Student: The target is an MltR family transcriptional regulator from Gammaproteobacteria.

Its sequence is: MSTNQNGNNNPVMEKMNEFTEFWEQLADENDRGVALSAGEMFSELLKEMLLRKLSDTKESKALIEGFNAPIGTYSARIKLAYALSYITEDEKKDLECIRKIRNEFAHSWRKVSFEDTKVVAQCKNLIHCDEDLKSPLSHLYRPPREQFNIGCTKLSHALLTHYLQDV

The starting minibinder, 73 residues long, is: MTEEEFEELKEWVVEELEEFLEEVEEEAEEGPSEDAEEIVDFLKKLIEKAKNSERNPSYLYNLYDEADFVADL

The two are predicted to dock like this:
């Protein structure tokens, strides 16, 4: 059902409400759950961005989502969005960092945590995780999980600005 | 992080969010819009979440970043 409601159908604010619920849900989640859920969230954002830029047809949807879609994976969606200049190089780099972190958690049957060396290194590579907070505690060390959450939050906001652009 | 440090962070985040809300409310008075009302309601929700937050510094930082982002819309 299409909802065309007067004055309250702001797609940015709808997405911001979804982000708020997402991060609240993850506040008590384990490391694997956080990494996997973040990877899925960004893959979905790229899917939505690409579909908005394509004609509203079954052919467009078949390219992006569904069984055997050529641009159905997170990696493929990153590549296409970058090739079309819908995301910046810095955004692409951070999306790839998140994909690598997600894969560390997804592909190991053994326990993985945000303290593992490979994950720590990728969290440090997140360009968007640099935060200049003026809080009284800005001098404290931030664990890699917190770096990840901050980087993901700021990246999601950067991507949302592209979501609003008319093309 | 100690309980005292966490409460200090929480107070700071609440204060910053309330300042963002005041800024948006002033702009809305100058030029009311549908977007301004949604942003005001969203910021009020974030303030309540920050006040009720328990020991999770990363969540408080997320609330700050979300408020900062929408205040500039």
């Amino acid at each position: 059902m299409s909802t065309n409601q007067n004055g309250n159908n702001n797609p940015v604010m709808e997405k911001m409400n979804e982000f708020t619920e997402f991060w609240e849900q993850l506040a008590d989640e384990n490391d694997r759950g956080v990494a996997l859920s973040a990877g899925e969230m960004f893959s979905e954002l790229l899917k939505e961005m690409l579909l908005r830029k394509l004609s509203d047809t079954k052919e467009s949807k078949a390219l992006i989502e569904g069984f055997n879609a050529p641009i159905g994976t997170y990696s493929a969606r990153i590549k296409l969005a970058y090739a079309l200049s819908y995301i910046t190089e810095d955004e692409k780099k951070d999306l790839e960092c998140i994909r690598k972190i997600r894969n560390e958690f997804a592909h190991s049957w053994r326990k993985v945590s945000f303290e593992d060396t490979k994950v720590v290194a990728q969290c440090k590579n997140l360009i968007h995780c640099d935060e200049d907070l003026k809080s009284p505690l800005s001098h404290l060390y931030r664990p890699p999980r917190e770096q990840f959450n901050i980087g993901c939050t700021k990246l999601s906001h950067a991507l949302l600005t592209h979501y609003l652009q008319d093309v | 992080m100690t309980e005292e440090e966490f409460e200090e962070l929480k107070e700071w985040v609440v204060e910053e969010l309330e300042e963002f809300l005041e800024e948006v409310e002033e702009e809305a008075e100058e030029g009311p819009s549908e977007d301004a009302e949604e942003i005001v309601d969203f910021l009020k929700k974030l303030i309540e979440k920050a006040k009720n937050s328990e020991r999770n510094p990363s969540y408080l930082y997320n609330l700050y970043d979300e408020a900062d982002f929408v205040a500039d819309l």

Where does it sit on the target?

Tutor: Its second and third helices lie against a helical surface that includes target M13, M16, W23, I150 and H157, while its first helix reaches the loop around target P136. Every structure here is a prediction, and every binding outcome is inferred from such predictions, with nothing measured. Each mutant is built on and compared with the reference, the best design so far.

Student: What do D35I in helix 2 and V70M in helix 3 do?

Tutor: Predicted affinity decreases, so the starting design remains the reference. Binder D35 gives up a hydrogen bond to target N10, and isoleucine leans on target M13 instead, which binder I39 no longer touches. Methionine meets the same target M13 and M16 as valine did, so its extra length finds no new partner.

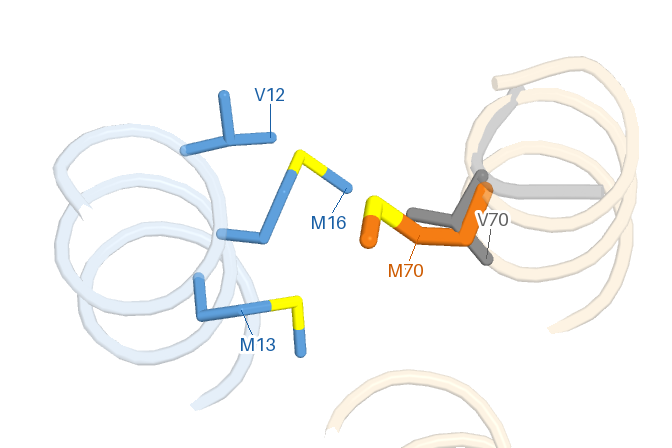
V70M beside target V12, M13 and M16, with the old side chain gray, the new one orange and target residues blue. Throughout, dashed lines are the polar contacts of just the one model drawn; the text follows the consensus of the predictions, so the two can differ.

Student: What about E8F, E38M and Y61F, one in each helix?

Tutor: This mutant is predicted to bind worse and is dropped. Each new side chain gains a neighbor: target L137, N10 and L133, respectively. However, binder M1 loses target L137 and binder Y59 loses target W23, which may outweigh those gains.

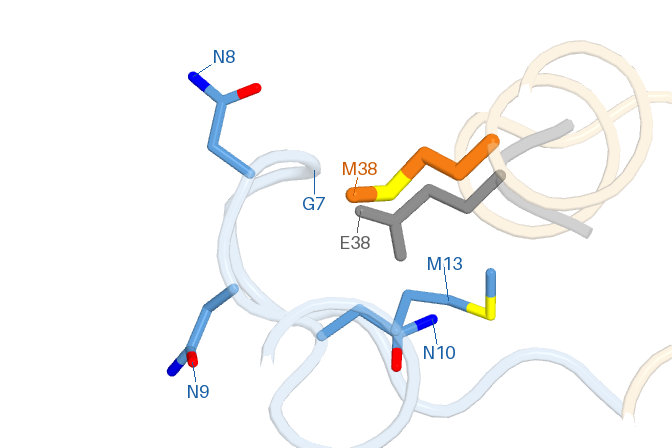
E38M with target G7, N8, N9, N10 and M13.

Student: And E34N, F69N and L73Y?

Tutor: Predicted affinity decreases sharply, and the reference stands. The mutant cannot be placed reliably on the target. Binder F69, in helix 3, had rested against target M16, H157 and L160, so making it small and polar is a plausible cause. The terminal L73, which touched target V12, changes too, as does the peripheral E34.

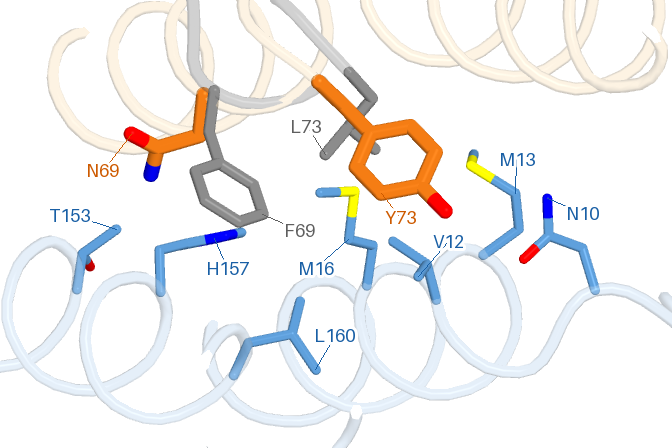
F69N and L73Y with target N10, V12, M13, M16, T153, H157 and L160.

Student: How do N56S, in the loop before helix 3, and E66H, within that helix, fare?

Tutor: Predicted affinity increases, and this becomes the reference. Serine gives up asparagine's hydrogen bond to the backbone of target A27, though binder R55 now touches that residue. Glutamate at binder 66 hydrogen-bonded to target T20; histidine lies against target M16, T20 and H157 and hydrogen-bonds to the last. A largely neutral ring may suit this partly nonpolar patch better than a carboxylate, but the two changes cannot be separated.

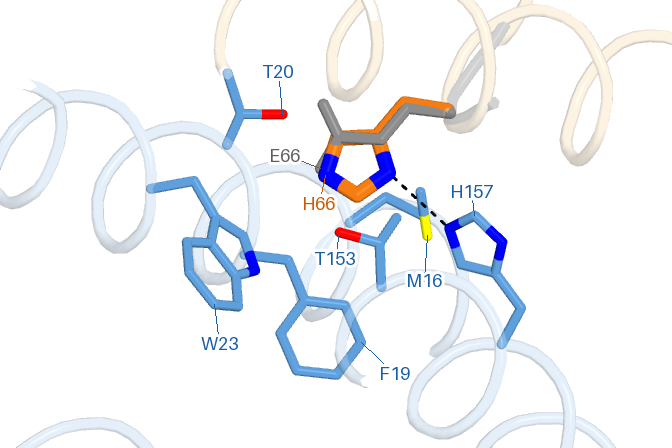
E66H among target M16, F19, T20, W23, T153 and H157.

Student: What happens with E8D, F42G and L73N?

Tutor: The mutant is predicted to bind far worse and is discarded. Binder F42 spanned target M13, M16 and N17 from helix 2, and glycine keeps none of that contact, besides being poor at forming helices. Shortening binder E8 loses target P136, while L73 was only grazing the target. Losing the ring is the likeliest cause.

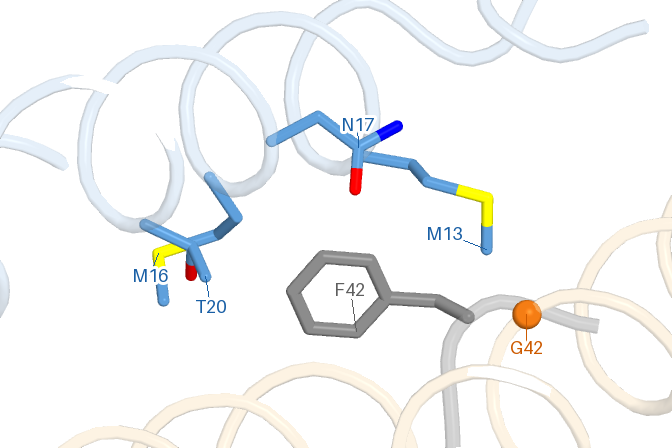
F42G with target M13, M16, N17 and T20.

Student: And E5D in helix 1 with F69S?

Tutor: Predicted affinity decreases, so neither is kept. Serine still touches target M16 and H157 but cannot reach target L160 and T161 as phenylalanine did, which suggests that this spot rewards a large nonpolar group. Binder position 5 meanwhile shifts from target L137 to L140.

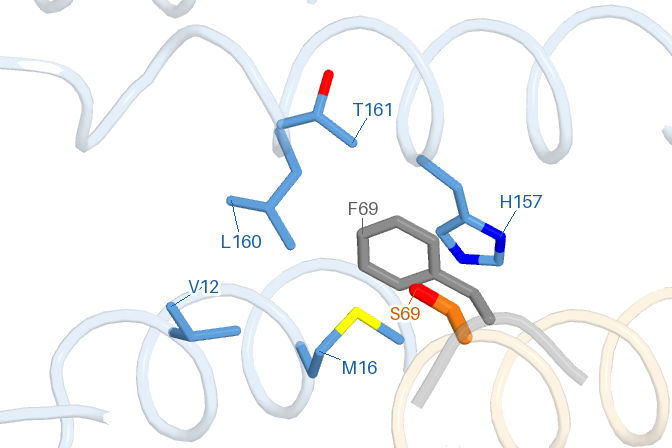
F69S with target V12, M16, H157, L160 and T161.

Student: What do K45T in helix 2 and H66L give?

Tutor: Predicted affinity is about level, and the reference stays. Threonine loses lysine's hydrogen bond to target N17. Leucine loses the one to target H157, but keeps histidine's packing partners and adds target W23. Nonpolar contact may be compensating for the missing bonds.

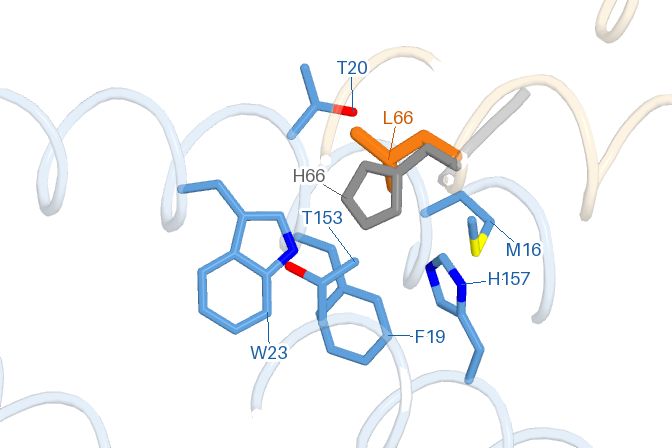
H66L among target M16, F19, T20, W23, T153 and H157.

Student: How about D35Q and L73F?

Tutor: This mutant is predicted to bind about as well, and is not adopted. Phenylalanine settles against target V12 and M13, which leucine only brushed, while glutamine loses aspartate's hydrogen bond to target N10. These effects at the rim may cancel, or both may be small.

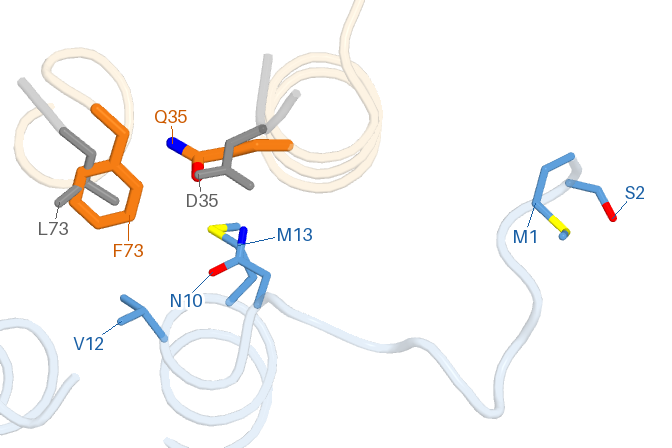
L73F and D35Q with target M1, S2, N10, V12 and M13.

Student: What about W12L in helix 1 together with F42L?

Tutor: There is a large decrease in predicted affinity, so both are rejected. Binder W12 covered target K134, S135 and P136, whereas leucine touches only target L137. At binder 42, leucine keeps target M13 but loses M16 and N17. Being hydrophobic is apparently not enough at one or both positions; a broad ring covers more surface.

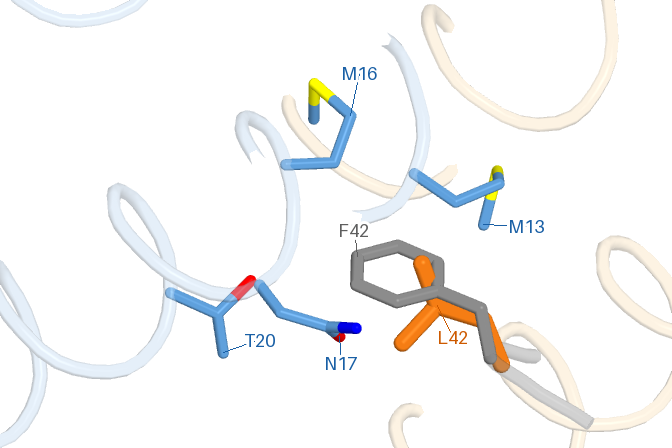
F42L with target M13, M16, N17 and T20.

Student: And E19K in helix 1, with Y59F and D65Y in helix 3?

Tutor: The mutant is predicted to bind better and takes over as the reference. Binder D65 formed a salt bridge with target K154; tyrosine instead lies against target L133, I150 and K154, whose hydrocarbon portions should suit a ring. Binder F59 retains target W23 and E24 but loses A27, and binder 19 has no lasting contact before or after. The new tyrosine offers the most visible explanation, though it is not isolated.

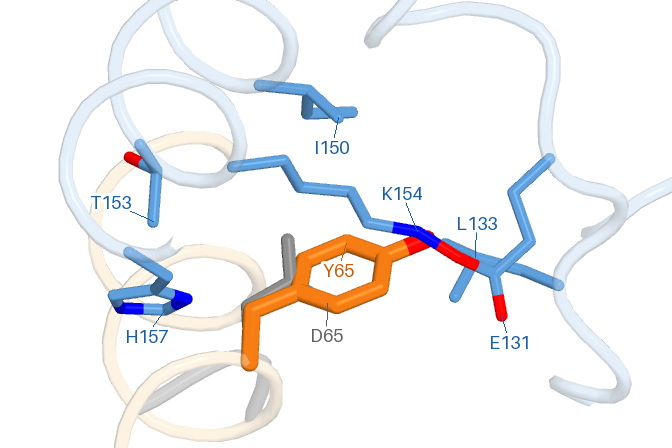
D65Y with target E131, L133, I150, T153, K154 and H157.

Student: What comes of E38Q, F59Y and H66Y?

Tutor: Predicted affinity decreases greatly, leaving the reference in place. Yet all three make new hydrogen bonds: binder Q38 to the backbone of target N10, binder Y59 to target E24, and binder Y66 to the backbone of target F19. The first two lose their packing against target M13 and W23, respectively, and tyrosine may be too bulky at binder 66. Extra hydrogen bonds need not make a better fit.

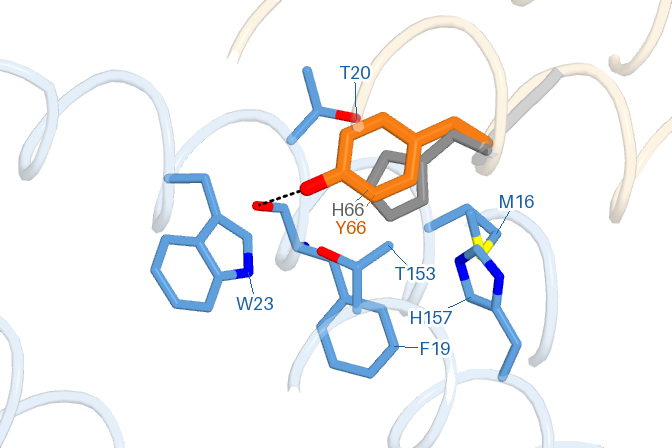
H66Y among target M16, F19, T20, W23, T153 and H157.

Student: What about S33A in a loop and L63Q in helix 3?

Tutor: This pair is predicted to bind worse and is left behind. Direct contacts explain little, since binder 33 has no steady partner and binder L63 only grazed target T20. A polar glutamine might disturb the binder's own packing, which would fit the loss of helix 2's hydrogen bonds to target N10 and N17.

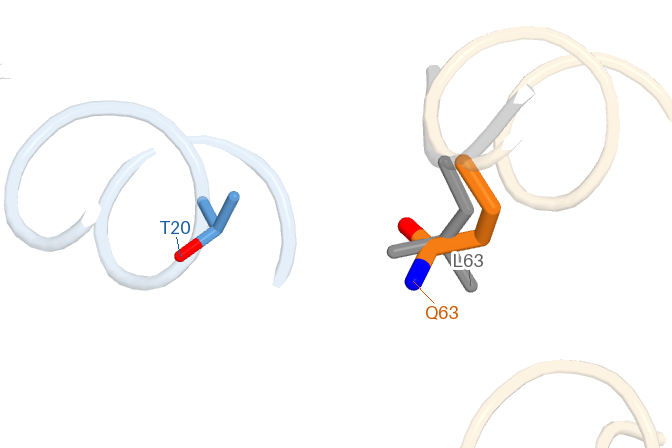
L63Q with target T20.

Student: How do S58E and N62T, both in helix 3, fare?

Tutor: Predicted affinity increases, making this the new reference. Serine hydrogen-bonded to target N149; the longer glutamate still touches it and reaches target R145 for a salt bridge, though it also comes near the negative target E146. Threonine preserves asparagine's contact with target W23 and hydrogen bond to target T153. The salt bridge may outweigh the repulsion, but either change could contribute.

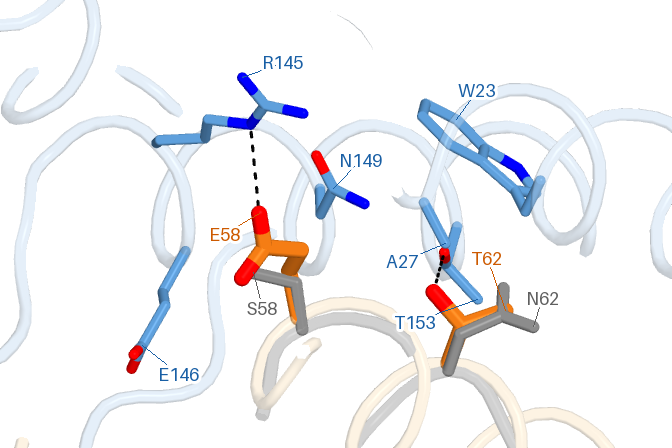
S58E and N62T with target W23, A27, R145, E146, N149 and T153.

Student: And F42D, H66F and F69G?

Tutor: The mutant is predicted to bind far worse, and none is kept. No trustworthy binding arrangement emerges. All three original rings touched target M16, and replacing two with a charge and a glycine probably dismantles that nonpolar cluster. H66F cannot be judged in this company.

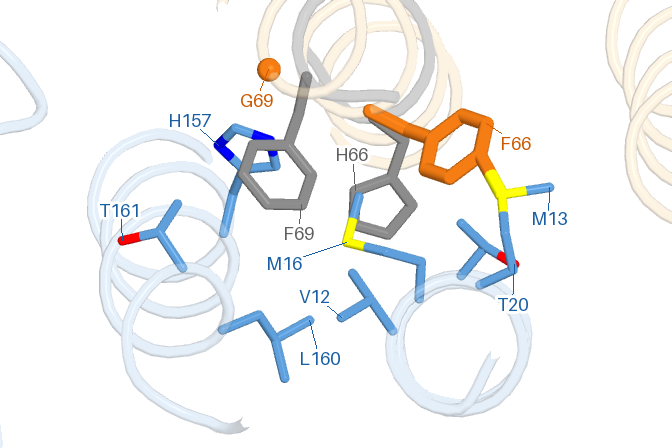
H66F and F69G with target V12, M13, M16, T20, H157, L160 and T161.

Student: What do E34P and K45M in helix 2 do?

Tutor: Predicted affinity hardly moves, so the reference holds. Binder E34 only skimmed target N4 and Q5, leaving proline little contact to lose. Methionine trades lysine's hydrogen bond to target N17 for contact with target T20, again suggesting that this bond is dispensable.

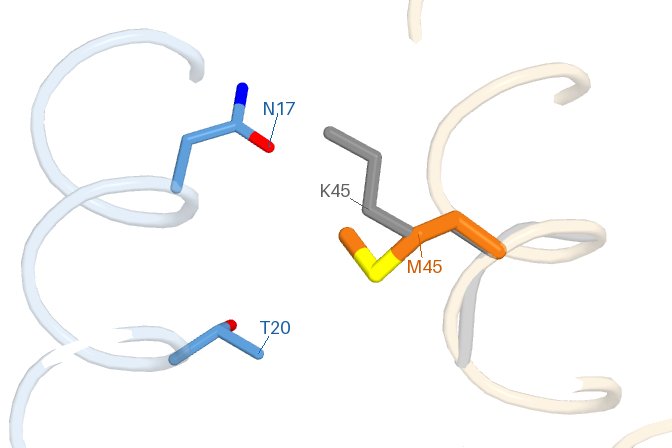
K45M with target N17 and T20.

Student: What if E34P comes with E38Q and I39V?

Tutor: Predicted binding is essentially unchanged, as is the reference. Proline stays clear of the target, and valine touches target M13 as isoleucine did. Glutamine moves from target M13 to a hydrogen bond with the backbone of target N10. Its tolerance here suggests that E38Q was not the main problem alongside F59Y and H66Y.

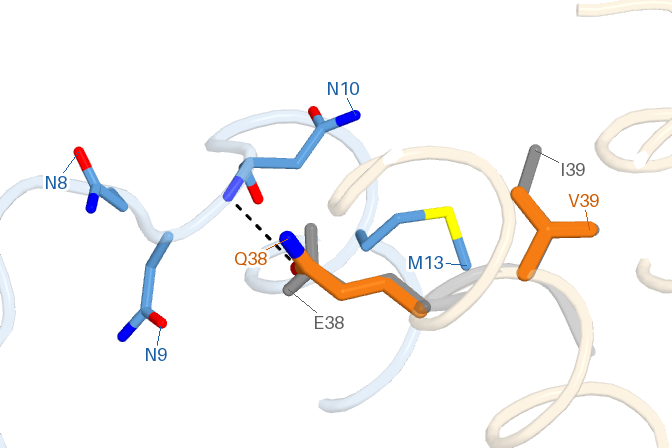
E38Q and I39V with target N8, N9, N10 and M13.

Student: How about E38D and L46R, also in helix 2?

Tutor: Predicted affinity decreases steeply, and both are dropped. Aspartate keeps target M13 and adds a hydrogen bond to target N10. Arginine hydrogen-bonds to target T20, which leucine scarcely reached. Binder K45 loses target N17 and binder F69 loses target T161, but those losses were tolerated earlier, so the contacts leave the result unexplained. Confining a long, charged arginine at the interface may be costly.

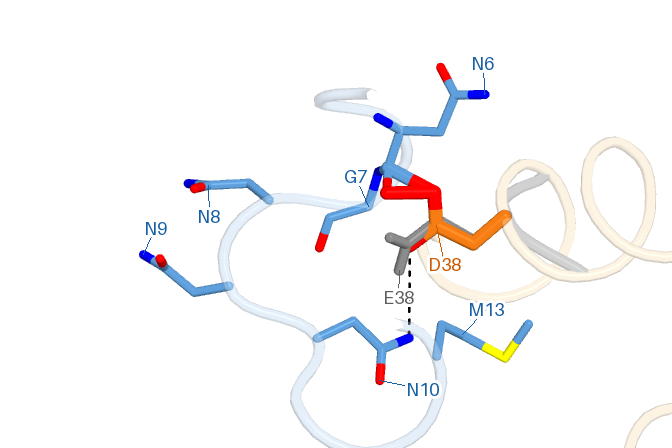
E38D with target N6, G7, N8, N9, N10 and M13.

Student: Which design is best overall?

Tutor: The one carrying E19K, N56S, S58E, Y59F, N62T, D65Y and E66H. It is predicted to bind far better than the start, and its interface is modelled with confidence.

Its sequence is: MTEEEFEELKEWVVEELEKFLEEVEEEAEEGPSEDAEEIVDFLKKLIEKAKNSERSPEFLYTLYYHADFVADL

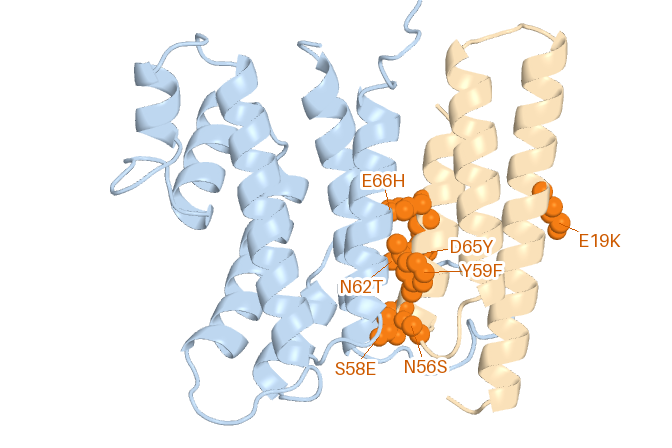
The whole final complex, with the target pale blue, the binder pale orange and side chains that differ from the start as orange spheres.

Student: So what does this target want from a binder?

Tutor: The predictions favor broad rings over its nonpolar patches: binder F42 on target M13 and M16, binder F69 on target M16, H157 and L160, and binder W12 on the loop around target P136. Along helix 3, they favor binder F59 against target W23, binder Y65 across target L133, I150 and K154, and a medium-sized, neutral side chain at binder 66, such as histidine or leucine. Polar contacts complete the site, with an acid at binder 58 reaching target R145 and a small hydrogen-bonding residue at binder 62 facing target T153.

They disfavor shrinking the rings at binder 12, 42 and 69 or putting small polar groups in their place, and probably also tyrosine at 66, arginine at 46 and glutamine at 63. Binder 34 and 45 look more forgiving. Because the changes all come in groups, each preference is an inference, but preserving the aromatic packing appears to matter more than adding hydrogen bonds.